The nanobody covered a mostly helical surface of a PIN domain-containing protein from Cyanophyceae, where a hydrophobic patch lay beside a charged loop and a helix rich in polar side chains. Nothing was measured in the lab: the structures and every effect on binding were predicted by a model.

Target sequence: MKGLDTNVIVRFLVRDDESQWQQADRYINQALENHQTCLINNIVLCEVAWVLRSRYKIKRDQLITILETLLNTNIFVFENSDDIAWAINQMKSGNADFSDYLIVRINQQAGCDETASFDVKLGQLSQVYRLGS

Starting nanobody: EVQVVESGGGLVQPGGSLRLSCAASGFTDLYILGSVAWYRQAPGNQHERVAIIGYFGGPKYPDSVKGRFTISRDNAKNTGYLQMNSLKSEDTAVYYCAREFMTSDSDEYYAYWGQGTQVTVSS

Here is the predicted structure of the unmutated complex.
């Protein structure tokens, strides 16, 4: 099993840098040909989501599609696919960021009674205690 | 089986527009994430890449078509598109769609090619 950094995934998906795309694409295809998987951990996935939104101006609905596609691509392995799916589903009904929903989910699965947050968008969740006013 | 099929070619006047489609089927897993490229070849010439796009962006064009051609893709339909505007007689060629990825053993692109669609721009 191989691990992937944020920029490797971004270059693989976007191909705006031909040399780096070639290197990323070859590395991932080499893993596939050797019957290996590639880990995208929670930190990397959150960074990918942020980079695509902020640098590449990907719209929210497109970002949801990207995350779902990564989740359903068999060579990619995640720390917990159910946590990722839950966070993506929250993006469809709410307005908070992917990483915020994933934080709430991870805390809940770790046994937290609630997640404290200043974020109004996140405060709609029953699992979240909104701070401030 | 893996198939790549182009459509949308035809005869058009200078200044006109055409939209080419590249339908792909039979791809699975990682190969669905491959790049989409459009190439063209006029008689007596080597083929030229006129557009390429990664799975979610990074479109690139040579100066000969930049600003006139737009590549896009619908990943849900596994289909690529080439919007060609302000067409010139120099754009007359057979246009090929390719789905590109690198092999593990070389710096070479491996590509699944369509059979091509003719675009003719004549006054």
């Amino acid at each position: 099993m191989k691990g992937l950094d944020t920029n490797v995934i971004v270059r693989f998906l976007v191909r705006d840098d031909e040399s780096q795309w070639q290197q990323a694409d070859r590395y991932i295809n080499q893993a596939l040909e050797n019957h290996q998987t590639c880990l995208i951990n929670n930190i990397v996935l959150c960074e990918v989501a942020w980079v695509l939104r902020s640098r590449y101006k990907i719209k929210r609905d497109q970002l949801i599609t990207i995350l779902e596609t990564l989740l359903n691509t068999n060579i990619f392995v995640f720390e917990n696919s159910d946590d990722i799916a839950w966070a993506i589903n929250q993006m469809k009904s709410g307005n908070a960021d992917f990483s915020d929903y994933l934080i709430v989910r991870i805390n809940q699965q770790a046994g937290c009674d609630e997640t404290a947050s200043f974020d109004v968008k996140l405060g709609q969740l029953s699992q979240v205690y909104r701070l401030g006013s | 089986e893996v198939q790549v099929v182009e459509s949308g070619g035809g005869l058009v006047q200078p200044g006109g527009s055409l939209r080419l489609s590249c339908a792909a089927s039979g791809f699975t897993d990682l190969y669905i994430l491959g790049s989409v490229a459009w190439y063209r070849q006029a008689p007596g010439n080597q083929h030229e890449r006129v557009a390429i796009i990664g799975y979610f962006g990074g479109p690139k064009y040579p100066d000969s078509v930049k600003g006139r051609f737009t590549i896009s893709r619908d990943n849900a339909k596994n289909t690529g598109y080439l919007q060609m505007n302000s067409l010139k007689s120099e754009d007359t060629a057979v246009y090929y769609c390719a789905r590109e990825f690198m092999t593990s053993d070389s710096d070479e692109y491996y590509a699944y090619w369509g059979q091509g669609t003719q675009v003719t721009v004549s006054s």

Numbering runs sequentially along each chain, with no antibody scheme, and all mutations were in the binder.

## Round 1: L33F

Leu33 in CDR1 rested against the target's Phe12, Thr69 and Phe76. The short version for L33F: likely better binding, so it was carried forward. Phenylalanine kept those partners and added Leu13, Leu70 and Thr73, suggesting that the ring filled this largely hydrophobic patch more completely.

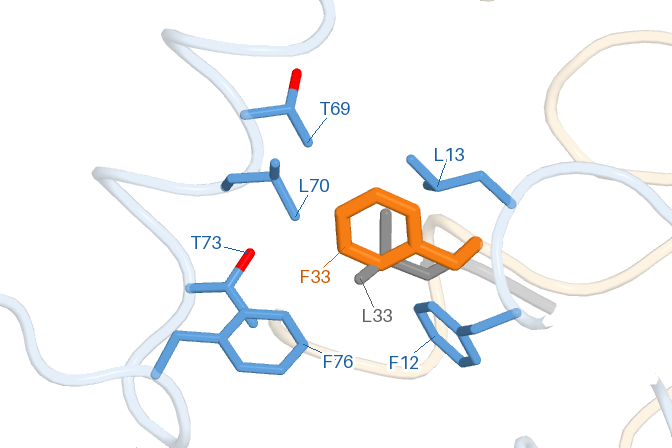
L33F, with the old side chain gray, the new one orange and target residues, including Phe12, Leu70 and Phe76, blue. The close-ups each come from a single predicted structure, whose polar contacts are dashed; the text follows the consensus of the predictions, so the two can differ.

## Round 2: F56V

Phe56 in CDR2 touched target Tyr56, Ile58 and Ile66 and shared a backbone hydrogen bond with Leu13. F56V was worth a look, because it improved predicted binding, and it joined the running best. Valine kept the bond and traded target Tyr56 for packing against Leu13, Val14 and Leu52. The compact, branched side chain probably seated better among these aliphatic residues, and binder Gly57 gained a backbone bond to target Arg15.

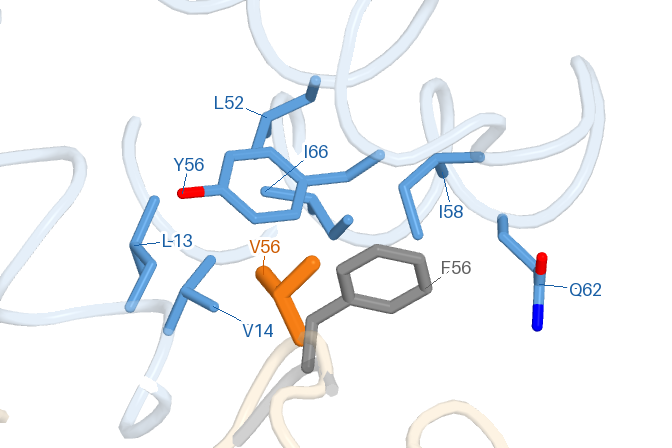
F56V among target Leu13, Val14, Leu52, Tyr56, Ile58 and Ile66.

## Round 3: Y55M

Tyr55 in CDR2 hydrogen-bonded to target Thr69 and, backbone to backbone, to Leu13. One would expect the Y55M variant to bind more weakly than the running best, so it was dropped. Methionine kept the backbone bond and lay against target Leu13, Ile66 and Thr69, but that packing apparently could not replace the hydrogen bond to Thr69.

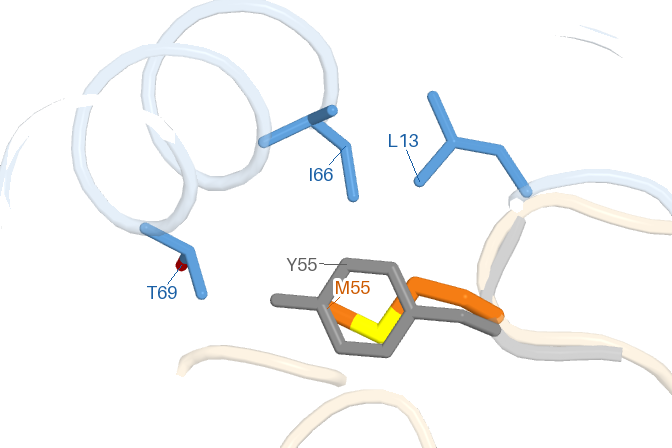
Y55M beside target Leu13, Ile66 and Thr69.

## Round 4: S35K

Ser35 in CDR1 formed a hydrogen bond with target Arg15. In short, S35K likely made binding far worse, and it was discarded. Lysine contacted target Arg15 and Trp21 and formed a salt bridge with Glu18, while binder Asp29, Tyr31 and Val56 lost contacts. Accommodating the long side chain may have disturbed the wider fit.

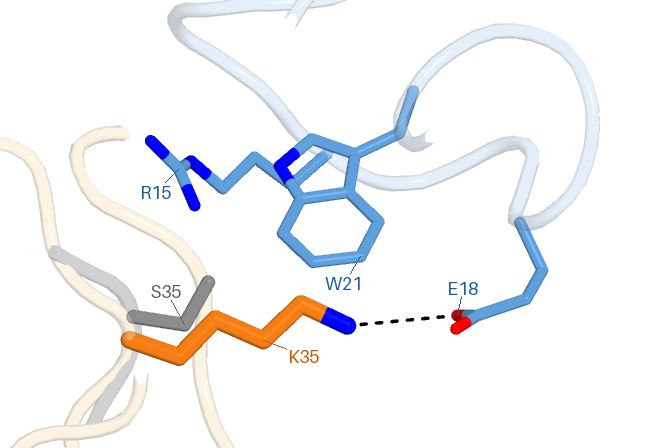
S35K near target Arg15, Glu18 and Trp21.

## Round 5: Y109P

Tyr109 in CDR3 hydrogen-bonded to target Arg15, Glu18 and Gln22 and leaned on Arg15 and Trp21. Y109P improved modelled binding and was kept. Proline retained only the Trp21 contact. Elsewhere, binder Tyr31 gained a hydrogen bond to target Asn29, and binder Asp107 lost its salt bridge to target Arg26. These contacts hardly explain the gain, though proline may have restrained the loop in a useful shape.

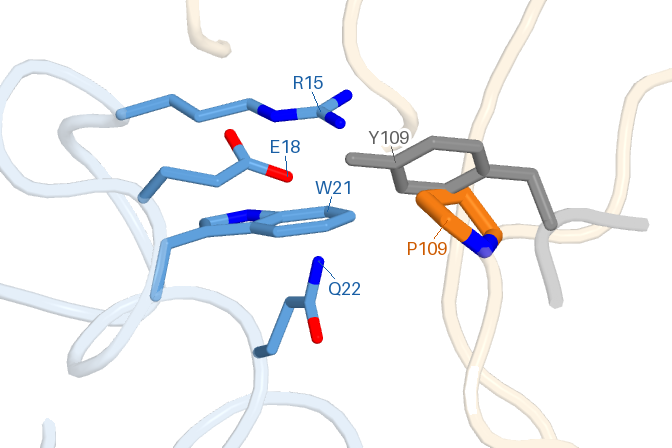
Y109P with target Arg15, Glu18, Trp21 and Gln22.

## Round 6: Y31R

Tyr31 in CDR1 bonded to target Asn29 and touched Leu32. One would expect Y31R to bind about as tightly as the running best, which stayed in place. Arginine preserved the hydrogen bond without the Leu32 contact, so that packing probably contributed little.

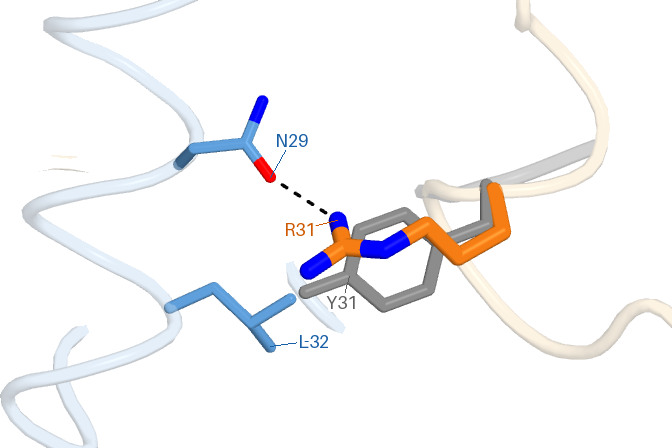
Y31R beside target Asn29 and Leu32.

## Round 7: S104T

Ser104 in CDR3 sat against target Gln30 and bonded to Glu33 through both backbone and side chain. The short version for S104T: likely no change, so serine stayed. Threonine kept the side-chain bond and exchanged the backbone bond for packing against Glu33, plausibly an even trade between similar hydroxyl-bearing residues.

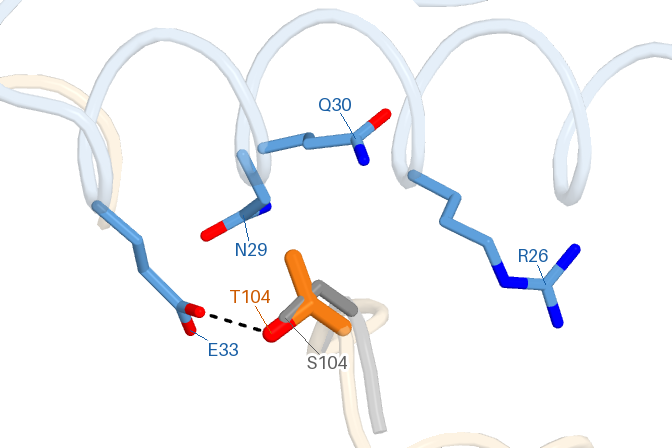
S104T near target Arg26, Asn29, Gln30 and Glu33.

## Round 8: D29W

Asp29 in CDR1 touched target Asn74 and hydrogen-bonded to the backbone of Asn74 and Ile75. D29W impaired predicted binding and was left out. Tryptophan lay against target Thr73 and made neither bond, and binder Tyr31 lost its contacts too. A small hydrogen-bond acceptor seemed to suit this loop backbone better than a bulky ring.

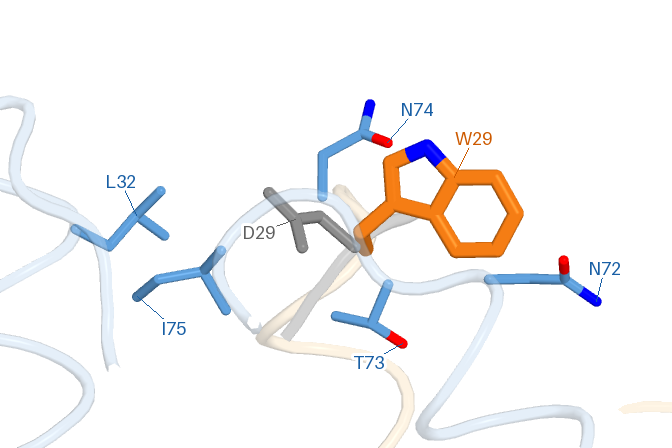
D29W alongside target Thr73, Asn74 and Ile75.

## Round 9: S35A

In the running best, binder Ser35 only grazed target Arg15 and Trp21. One would expect the S35A variant to bind far more weakly, and it was rejected. Alanine was just as marginal a contact, so local packing did not explain the drop. Binder Tyr31 and Lys60 lost interactions, hinting that the serine hydroxyl helped position other parts of the binder.

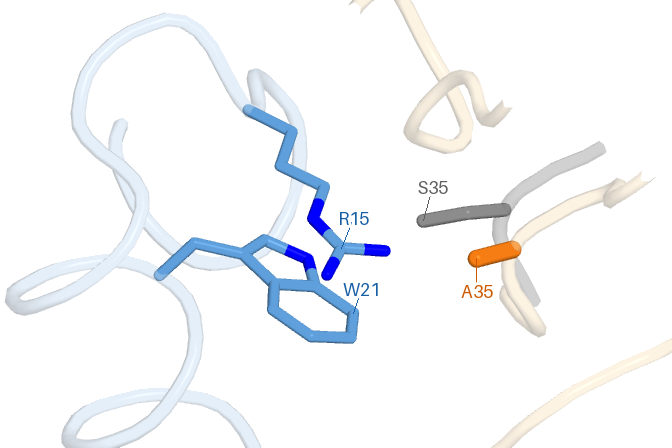
S35A near target Arg15 and Trp21.

## Round 10: P109Q

Binder Pro109 rested on target Trp21. For P109Q, the short answer was likely worse binding, so proline remained. Glutamine hydrogen-bonded to target Arg15 and Glu18 but left Trp21, and binder Ser106 lost its backbone bond to target Arg26. As with tyrosine, polar contacts here seemed less valuable than proline's constraint on the loop.

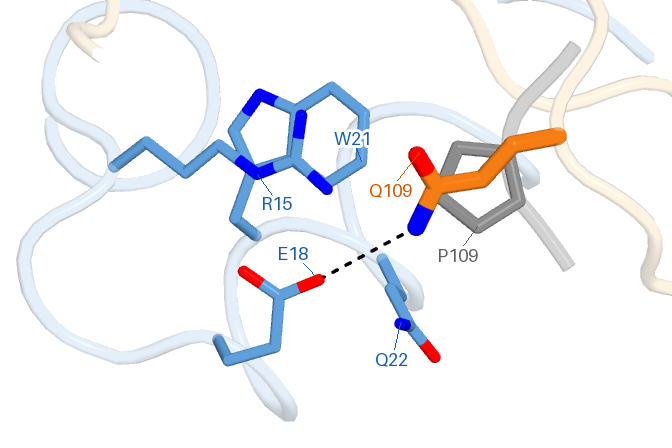
P109Q with target Arg15, Glu18, Trp21 and Gln22.

## Round 11: S35R

S35R replaced the binder serine lying at the edge of contact with target Arg15 and Trp21. It greatly impaired computed binding and was not kept. Arginine pressed against both residues and formed a salt bridge with target Glu18, but binder Asp29 and Tyr31 lost hydrogen bonds. Like lysine, it may have unsettled CDR1 by putting bulk where the small hydroxyl had been.

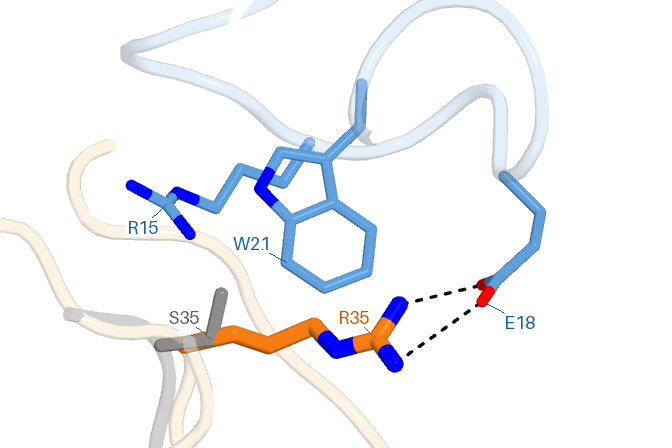
S35R beside target Arg15, Glu18 and Trp21.

## Round 12: T103S

Thr103 in CDR3 only skimmed target Arg26, Asn29 and Glu33. One would expect T103S to bind about as tightly as the running best, which was retained. Serine stayed similarly peripheral, so the missing methyl group probably mattered little, although binder Pro109 lost its contact with target Trp21.

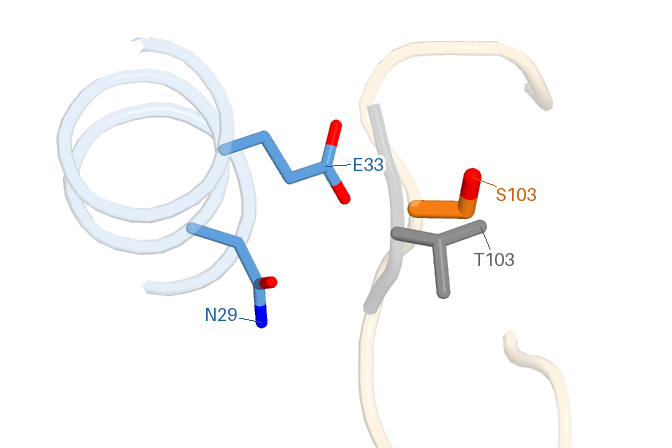
T103S near target Asn29 and Glu33.

## Round 13: Y31H

Binder Tyr31 still hydrogen-bonded to target Asn29 and lay against Leu32. The short version for Y31H: likely no change in binding, and tyrosine stayed. Histidine, like arginine, held on to Asn29 and let go of Leu32, suggesting that different hydrogen-bonding side chains could serve here.

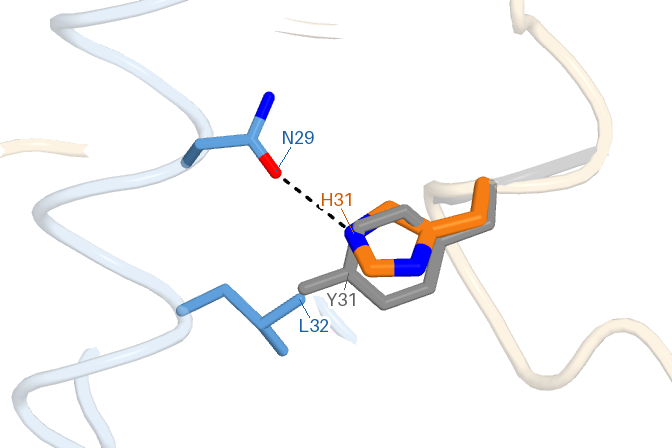
Y31H with target Asn29 and Leu32.

## Round 14: L30W

Leu30 in CDR1 nestled among target Phe12, Ile28, Asn29, Leu32 and Ile75. L30W weakened predicted binding and was set aside. Tryptophan kept most of those neighbours but lost Ile75 and reached Asp25. The larger ring probably fitted the hydrophobic recess poorly and extended toward charged surface.

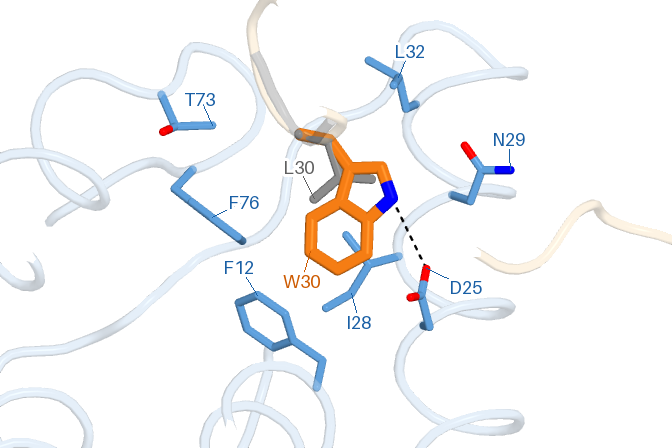
L30W among target Phe12, Asp25, Ile28, Asn29 and Leu32.

## Round 15: P109K

P109K replaced the binder proline that sat against target Trp21. One would expect this variant to bind more weakly than the running best, so it went no further. Lysine gave up Trp21 and brought a positive charge close to target Arg15. Repulsion may have added to the cost of losing proline, even though binder Asp107 regained its salt bridge to target Arg26.

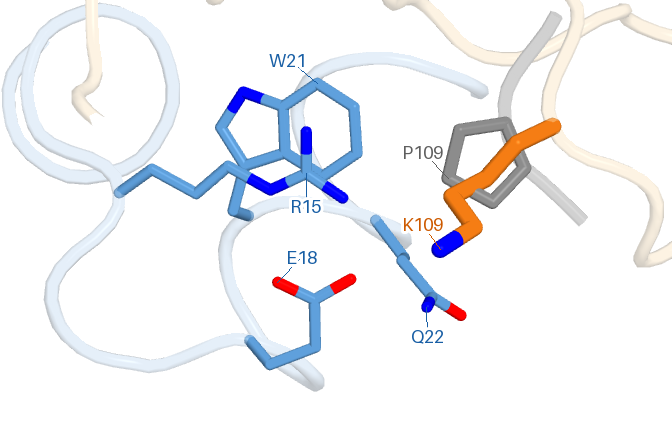
P109K near target Arg15, Glu18, Trp21 and Gln22.

## Round 16: Y55P

Binder Tyr55 touched target Leu13, paired with its backbone and hydrogen-bonded to Thr69. In brief, Y55P likely meant worse binding, and it was dropped. Proline still touched Leu13 but made neither hydrogen bond, and binder Phe33 and Val56 lost some packing. Having no backbone NH or hydroxyl probably left it ill suited to this position.

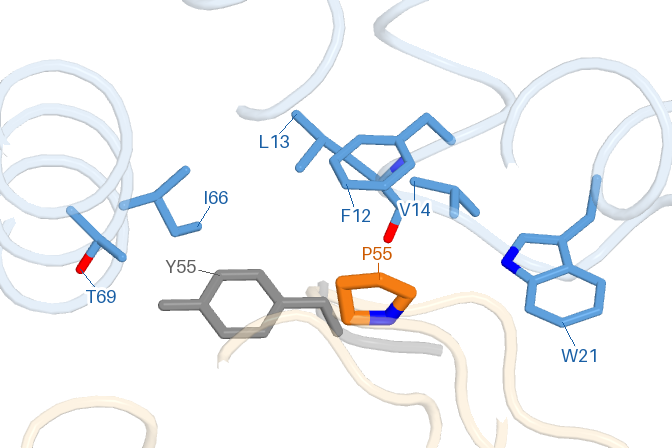
Y55P beside target Phe12, Leu13, Val14 and Thr69.

## Round 17: S35D

Binder Ser35 made only glancing contact with target Arg15 and Trp21. S35D sharply impaired modelled binding, so serine remained. Aspartate contacted both and formed a salt bridge with Arg15, while binder Tyr31 and Lys60 lost hydrogen bonds. With both charges and alanine all faring badly, this position seemed to need serine's combination of small size and a hydroxyl.

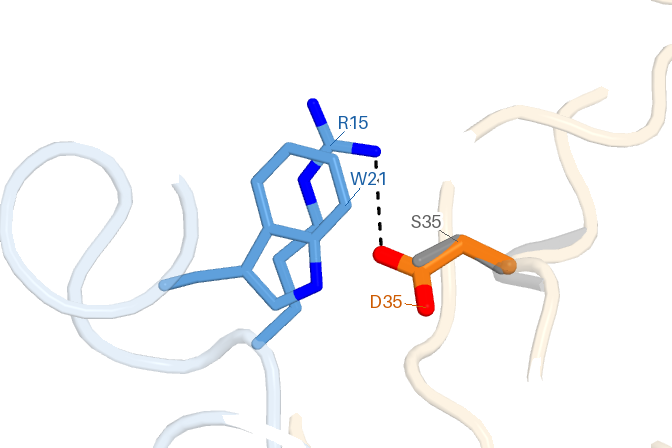
S35D with target Arg15 and Trp21.

## The overall best design

The best design carried L33F, F56V and Y109P. It was predicted to bind far better than the starting nanobody, with a confidently modelled interface.

Final sequence: EVQVVESGGGLVQPGGSLRLSCAASGFTDLYIFGSVAWYRQAPGNQHERVAIIGYVGGPKYPDSVKGRFTISRDNAKNTGYLQMNSLKSEDTAVYYCAREFMTSDSDEPYAYWGQGTQVTVSS

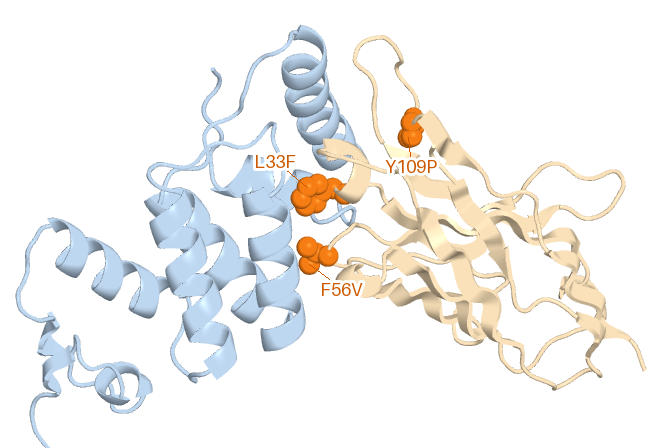
The whole final complex, with the target pale blue, the binder pale orange and the side chains that differ from the start as orange spheres.

The predictions favored hydrophobic side chains matched in size to their sites: leucine at binder position 30, phenylalanine at 33 and valine at 56. Around them, they favored Asp29 bonding to the target's loop backbone, Tyr55 bonding to target Leu13 and Thr69, and proline at 109 beside target Trp21. Serine at binder position 35 was strongly preferred despite its slight contact.

Binder Glu100 paired with target Arg15, and binder Met102 lay along the helix bearing target Trp21, but neither was varied. Position 31 tolerated other hydrogen-bonding residues, and 103 and 104 accepted either serine or threonine. The predictions argued against tryptophan at 29 or 30, methionine or proline at 55, alanine or a charge at 35, and giving up Pro109 for a polar or charged side chain, even when the replacement added a hydrogen bond or salt bridge.